Biochemist: The target is a bacterial HTH arsR-type domain-containing protein.

Target sequence: MPDNVVRRDTVADTSDDLFRALADPTRRRIMDLLAERGSLTVSELAAQFPDLVASGISKHLMALRATGLVTAARQGRHQLYTIDADAMSRALVPWLARYETYWAGALTRLREAAVEPDGGDAGTL

Starting binder: LPFLRKLLKRFPSEKAKELHKMIEFKVIEFAKEDGASEEAIEELAKEFEEDYKELIKELEEAEAQ

Computed backbone of the complex, before any changes:
Amino acid sequence: MPDNVVRRDTVADTSDDLFRALADPTRRRIMDLLAERGSLTVSELAAQFPDLVASGISKHLMALRATGLVTAARQGRHQLYTIDADAMSRALVPWLARYETYWAGALTRLREAAVEPDGGDAGTL
Amino acid sequence: LPFLRKLLKRFPSEKAKELHKMIEFKVIEFAKEDGASEEAIEELAKEFEEDYKELIKELEEAEAQ
């Protein structure tokens, strides 16, 4: 029996978490700030979003942490948030591998359609 | 989207360009699923279009050494 059925709980849902985070403008900006600055506390992040209360920032950070894209580490009396570069790579690598295989096939079919069956190798490229 | 451009520049230029378009498509699909307004979708698409142009510039600068 072929198992071509793709299910949400068997496919790399972690890449979907990244794409969904990128769909949210506040989370995009949080990720860019963390990538630029390295690590930031909740207070430092909240300072970059004066229109949000601190609970709003914490809610976004909790969502990002739940996906594994961001980690929190205690340093003294502060909690520092950082992009987890390893987790981000792990979320994307299986998706990129599937994409590469899929698109390689699609590109080949497009080339064959654009090139004459017998003479295409000889002169159309 | 500087973090995205840094990630994609690890791939050959042709693939990085294709991946950027694929990621934009997925992100817009999720924004629609989450109920984003038409204006929010247009703004998001504009943001990705601007980022794509910046990616192209950065790839060309790396080649022009």

Structural biologist: All the structures and binding effects we discuss are predictions, not measurements.

Biochemist: The first step swaps binder Val27 to Phe. In helix 2, the valine rests against target Phe19, Leu22 and Ala23. What happens?

Structural biologist: Predicted affinity decreases. The ring meets the same residues, and helix 1 even gains contacts with target Met88 and Ala85. The contacts don't explain the loss, though the site may be cramped for a ring.

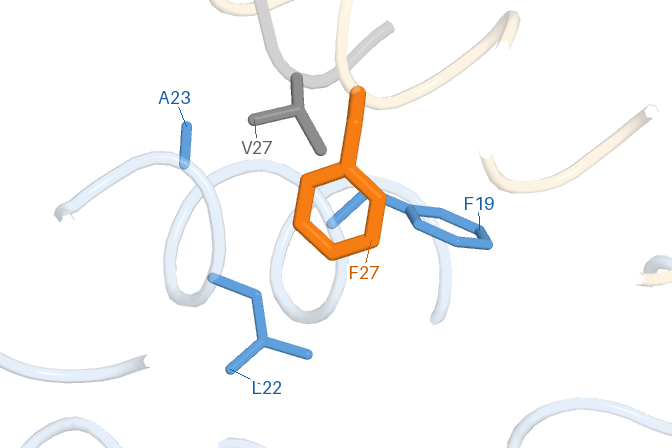
Binder Val27 to Phe, with the old side chain gray, the new one orange, and target Phe19, Leu22 and Ala23 blue. Dashes in these pictures mark polar contacts in a single prediction; only those that persist from model to model count as bonds in the text.

Biochemist: Back on the starting binder, what about Leu44 to Lys, in helix 3? The leucine lies against target Arg28.

Structural biologist: The modelled interface deteriorates sharply, and the binder can no longer be placed reliably. A positive charge beside that arginine is probably repelled.

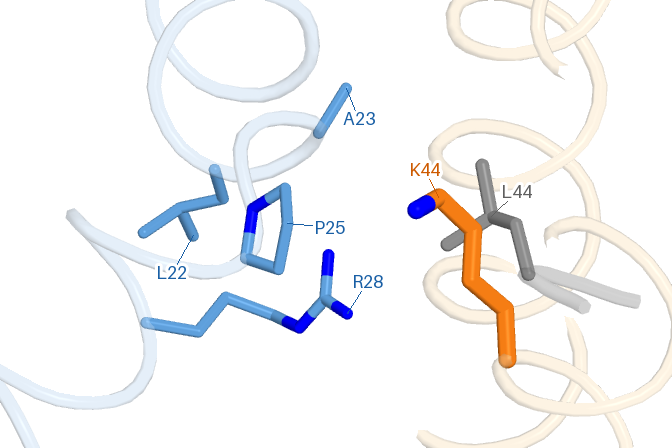
Binder Leu44 to Lys, with target Leu22, Ala23, Pro25 and Arg28.

Biochemist: Binder Leu1, in the opening loop, also touches target Arg28. How does Leu1 to Asn fare?

Structural biologist: Predicted affinity is about level, so the incumbent stays. Asparagine only grazes target Leu22, Met31 and Met88, and the binder shifts, losing some helix 1 packing. The leucine seems dispensable.

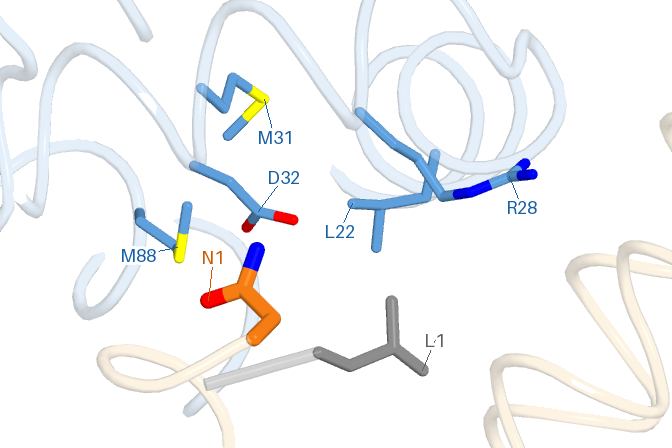
Binder Leu1 to Asn, with target Leu22, Arg28, Met31, Asp32 and Met88.

Biochemist: And Asp34 to Trp, in binder helix 2, where aspartate forms a salt bridge with target Arg20?

Structural biologist: That decreases predicted affinity. Tryptophan finds no lasting partner, so the swap apparently gives up a charge pair for nothing.

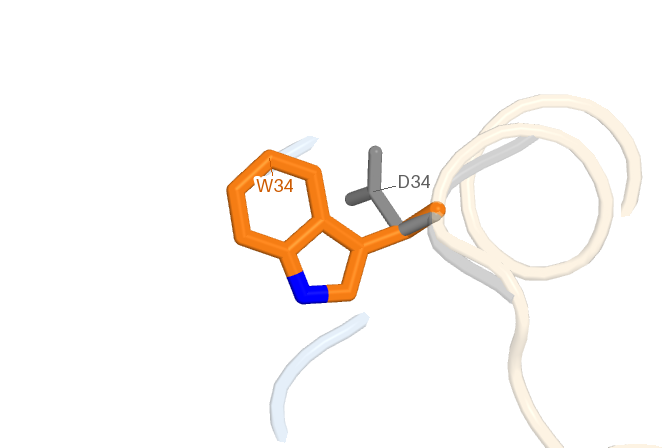
Binder Asp34 to Trp, with the old binder laid onto the new pose and no target residue close enough to draw.

Biochemist: Binder Phe3, in helix 1, sits among target Leu22, Met31, Asp32 and Met88. What does Phe3 to Lys do?

Structural biologist: Predicted affinity decreases steeply. No dependable binding arrangement emerges, probably because this largely greasy pocket suits a ring and makes burying a charge costly.

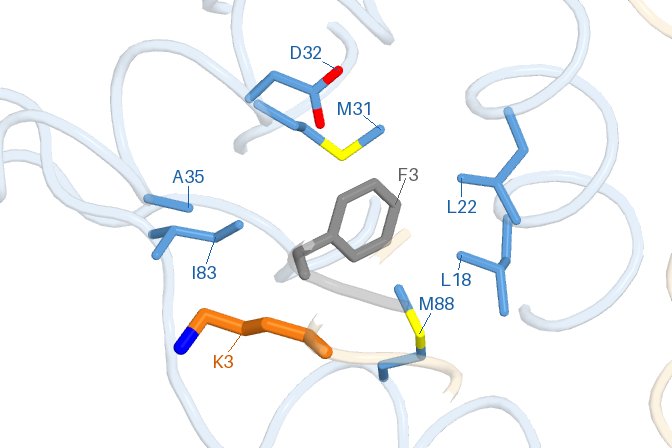
Binder Phe3 to Lys, with target Leu22, Met31, Asp32 and Met88.

Biochemist: Next is Lys26 to Met, in binder helix 2. The lysine lies along target Phe19 and Trp95.

Structural biologist: The modelled interface improves, making this the incumbent. Methionine touches the same rings, and likely suits them because it is similarly long and flexible but uncharged. Nearby, binder Leu7 trades target Leu92 for Met88.

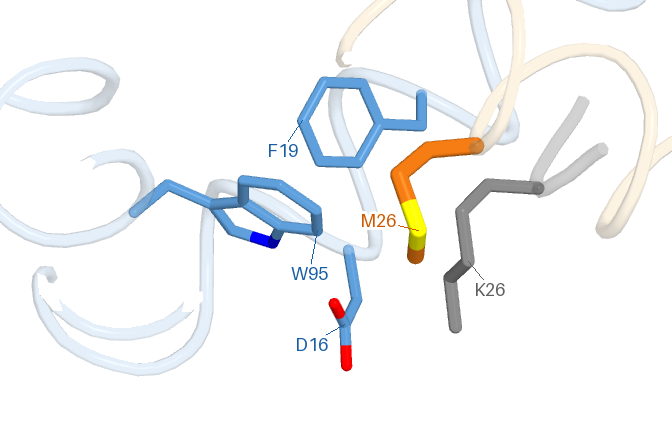
Binder Lys26 to Met, with target Asp16, Phe19 and Trp95.

Biochemist: One turn along, binder Phe30 contacts target Asp16, Phe19 and Arg20. What comes of Phe30 to Tyr?

Structural biologist: Predicted affinity hardly moves, and phenylalanine stays. Tyrosine keeps the packing and adds a hydrogen bond to target Asp16, which may merely replace bonds to water.

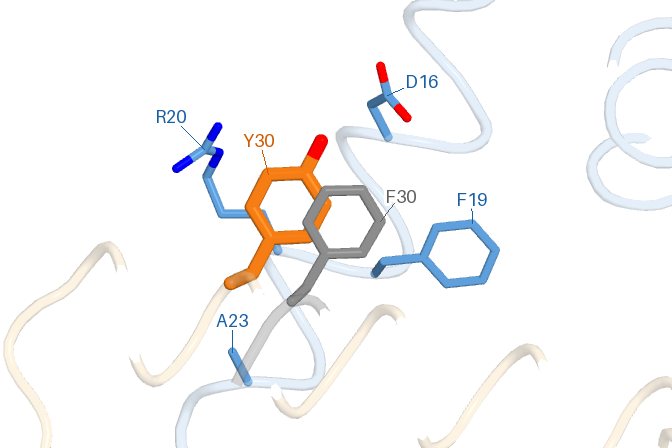
Binder Phe30 to Tyr, with target Asp16, Phe19, Arg20 and Ala23.

Biochemist: How about Pro2 to Leu? The proline starts binder helix 1, against target Asp32.

Structural biologist: Predicted affinity increases, and Leu2 joins Met26 in the incumbent. Leucine reaches target Ala35 and Glu36, while the backbone of binder residues 1 and 2 hydrogen-bonds to target Asp32. Proline lacks an amide hydrogen, so gaining one plausibly helps alongside the added packing.

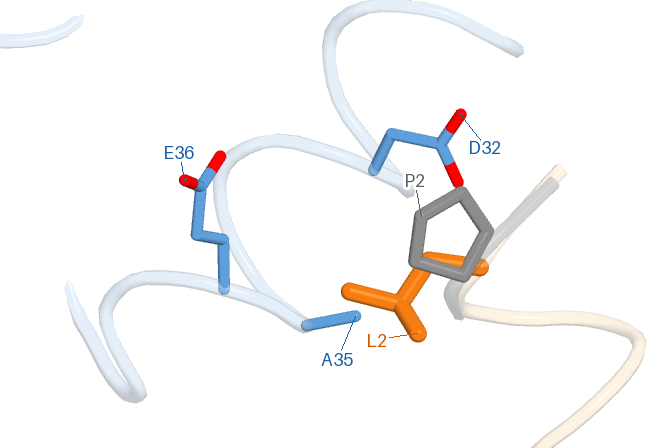
Binder Pro2 to Leu, with target Asp32, Ala35 and Glu36.

Biochemist: On this incumbent, binder Val27 still touches target Phe19, Leu22 and Ala23. What does Val27 to Phe do here?

Structural biologist: The modelled interface deteriorates severely. The ring exchanges target Ala23 for Arg28, and distant contacts with target Ala85, Leu96 and Glu100 are lost. Its bulk may pry the binder away.

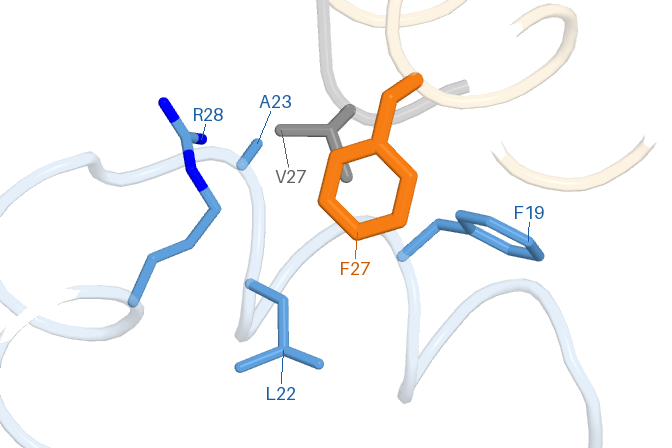
Binder Val27 to Phe, with target Phe19, Leu22, Ala23 and Arg28.

Biochemist: This step combines binder Phe3 to Leu, Glu33 to Lys and Glu47 to Gln. Phe3 fills its pocket, while the glutamates, in helices 2 and 3, pair with target Arg20 and Arg28 respectively.

Structural biologist: There is a large decrease in predicted affinity. Leucine touches only target Ile83 and Met88, lysine puts a positive charge near Arg20, and glutamine holds Arg28 by a hydrogen bond instead of a salt bridge. Each could hurt, but their effects can't be separated.

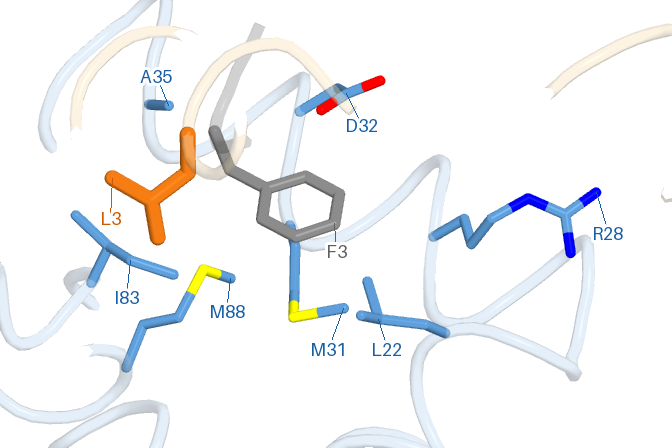
Binder Phe3 to Leu, with target Leu22, Met31, Asp32, Ile83 and Met88.

Biochemist: What about binder Val27 to Ala, putting something smaller against target Phe19, Leu22 and Ala23?

Structural biologist: Predicted affinity decreases. Alanine reaches only Leu22. With phenylalanine also losing, valine looks close to the size this site accommodates.

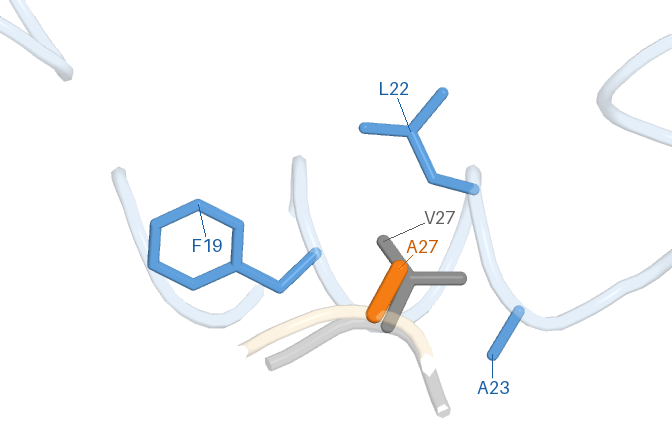
Binder Val27 to Ala, with target Phe19, Leu22 and Ala23.

Biochemist: Now come binder Leu2 to Arg, Arg10 to Ile and Phe30 to Tyr. Leu2 touches target Ala35 and Glu36, and Phe30 its patch around Phe19. Arg10, in helix 1, bonds to the target's Ala85 backbone, Asp86 and Ser89.

Structural biologist: Together they make the modelled interface deteriorate greatly. Arg2 keeps leucine's contacts and Tyr30 again bonds to target Asp16, but Ile10 merely brushes Ser89. Losing Arg10's polar network is a likely cause, though that swap isn't isolated.

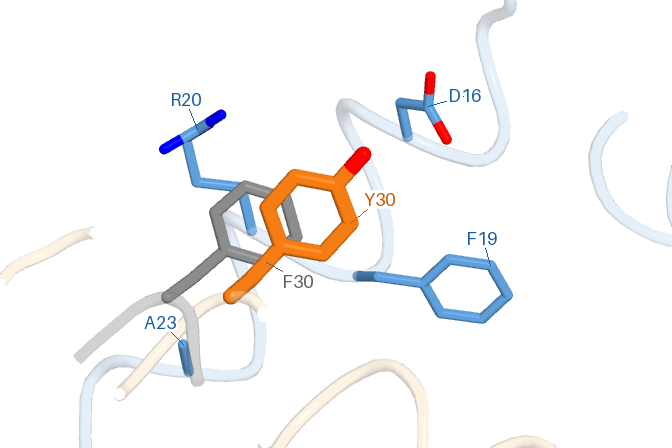
Binder Phe30 to Tyr, with target Asp16, Phe19, Arg20 and Ala23.

Biochemist: And binder Leu1 to Pro? The leucine leans on target Arg28, and its backbone bonds to target Asp32.

Structural biologist: Predicted affinity decreases with this swap. Proline only skims both residues, and some distant contacts go too. It is probably a poorer backbone donor for Asp32, echoing position 2.

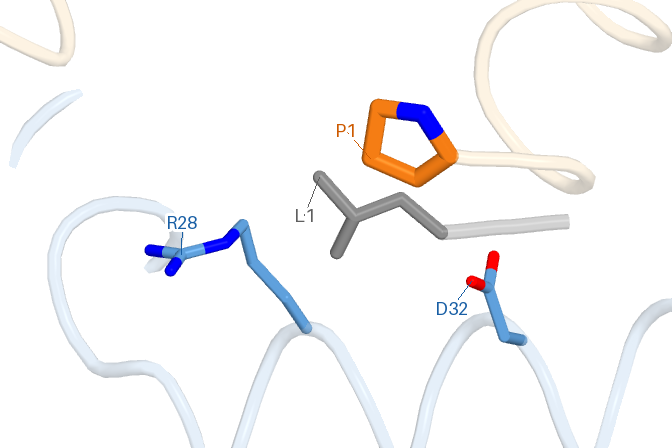
Binder Leu1 to Pro, with target Arg28 and Asp32.

Biochemist: Take binder Leu1 to Asn, Met22 to Trp and Glu33 to Asp together. Leu1 has those same contacts, Met22 in helix 2 meets target Trp95 and Tyr99, and Glu33 pairs with target Arg20.

Structural biologist: The modelled interface deteriorates markedly. Yet the Asp32 bond and Arg20 salt bridge survive, and tryptophan adds target Trp103 and a hydrogen bond to Tyr99. Position 1 loses its packing, and binder Arg10 and Lys15 lose some contact, but nothing clearly explains so large a drop.

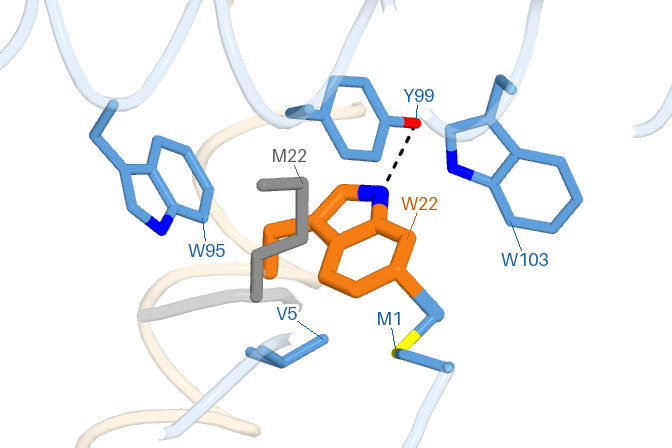
Binder Met22 to Trp, with target Trp95, Tyr99 and Trp103.

Biochemist: What of binder Leu7 to Val, Ile23 to Val and Val27 to Tyr? Leu7, in helix 1, touches target Met88, Ser89 and Leu92. The other two share target Phe19, with Val27 also on Leu22 and Ala23.

Structural biologist: Predicted affinity decreases dramatically. The binder shifts: Val7 loses Leu92, Val23 and Tyr27 both leave Phe19, and Lys15 loses its salt bridge to target Glu100. Crowding at position 27 would fit the earlier steps, though the shortened side chains may contribute.

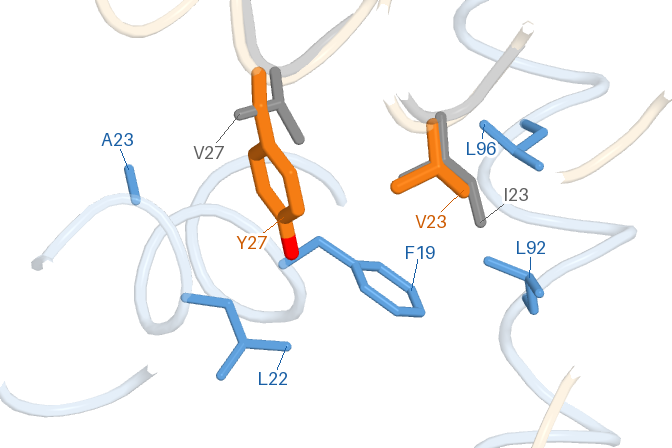
Binder Val27 to Tyr and Ile23 to Val, with the old binder laid onto the new pose, beside target Phe19, Leu22, Ala23, Leu92 and Leu96.

Biochemist: Then there are binder Leu1 to Met, Glu18 to Met and Glu54 to Lys. Leu1 contacts target Arg28 and Asp32, while the glutamates, in helices 2 and 3, have no stable target partner in the incumbent.

Structural biologist: Predicted affinity increases, and all three are carried forward. Met18 settles against target Glu100 and Trp103, Met1 makes only glancing contact, and Lys54 has no consistent partner. Replacing an acid near Glu100 with a nonpolar chain plausibly helps, but the gain belongs to the set.

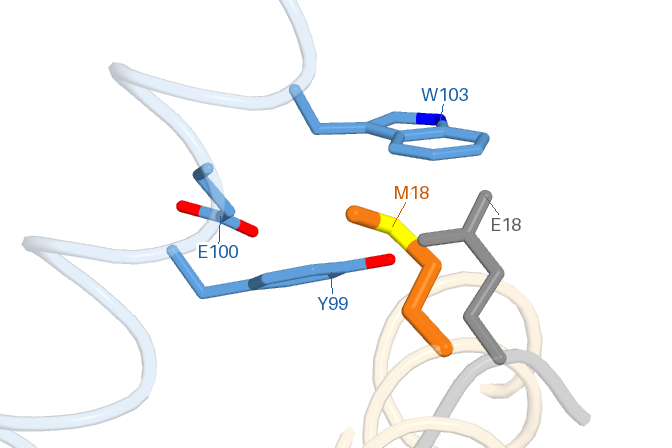
Binder Glu18 to Met, with target Tyr99, Glu100 and Trp103.

Biochemist: With those in place, how does binder Phe30 to Tyr fare? The ring still lies on target Asp16, Phe19 and Arg20.

Structural biologist: The modelled interface is about as good as before, so the incumbent stands. The hydrogen bond to Asp16 returns, while binder Met18 loses target Trp103. Again the hydroxyl seems to offer little.

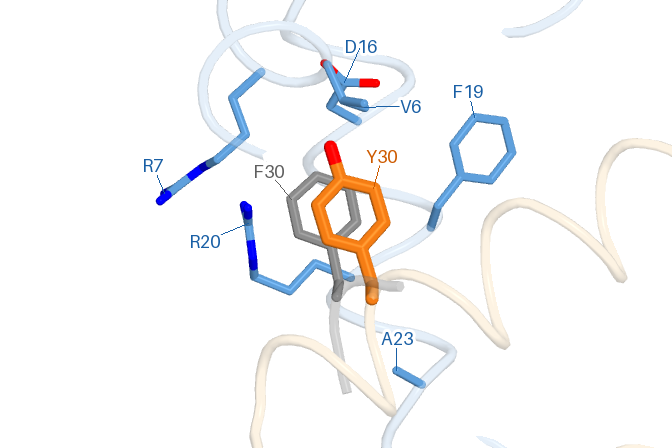
Binder Phe30 to Tyr, with target Asp16, Phe19, Arg20 and Ala23.

Biochemist: Which design comes out best overall?

Structural biologist: The one carrying Leu1 to Met, Pro2 to Leu, Glu18 to Met, Lys26 to Met and Glu54 to Lys. Its modelled interface is confidently placed and improves greatly on the start.

Final binder: MLFLRKLLKRFPSEKAKMLHKMIEFMVIEFAKEDGASEEAIEELAKEFEEDYKKLIKELEEAEAQ

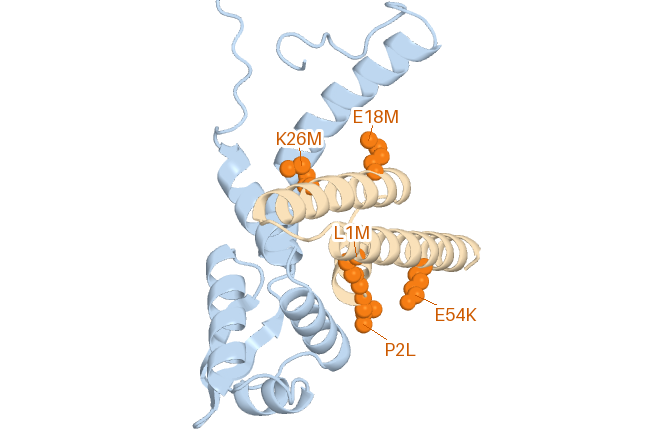
The final complex, with the target pale blue, the binder pale orange, and side chains that differ from the start as orange spheres.

Biochemist: So what does this target want from a binder?

Structural biologist: The predictions favor a closely fitted nonpolar core. Binder Phe3 fills the pocket of target Leu22, Met31 and Met88, with binder Leu7 alongside. Binder Ile23, Met26, Val27 and either Phe or Tyr at 30 surround target Phe19, and binder Met18 may usefully extend the packing to target Trp103.

Around that core, they favor complementary polar groups: binder Glu33 and Asp34 for target Arg20, Glu47 for target Arg28, Arg10 for target Asp86, Lys15 for target Glu100, and backbone donors at positions 1 and 2 for target Asp32. Among those salt bridges, only Asp34's is probed by a lone swap.

They disfavor lysine at binder positions 3 and 44, proline at 1 and 2, tryptophan at 34, and either a ring or alanine at 27.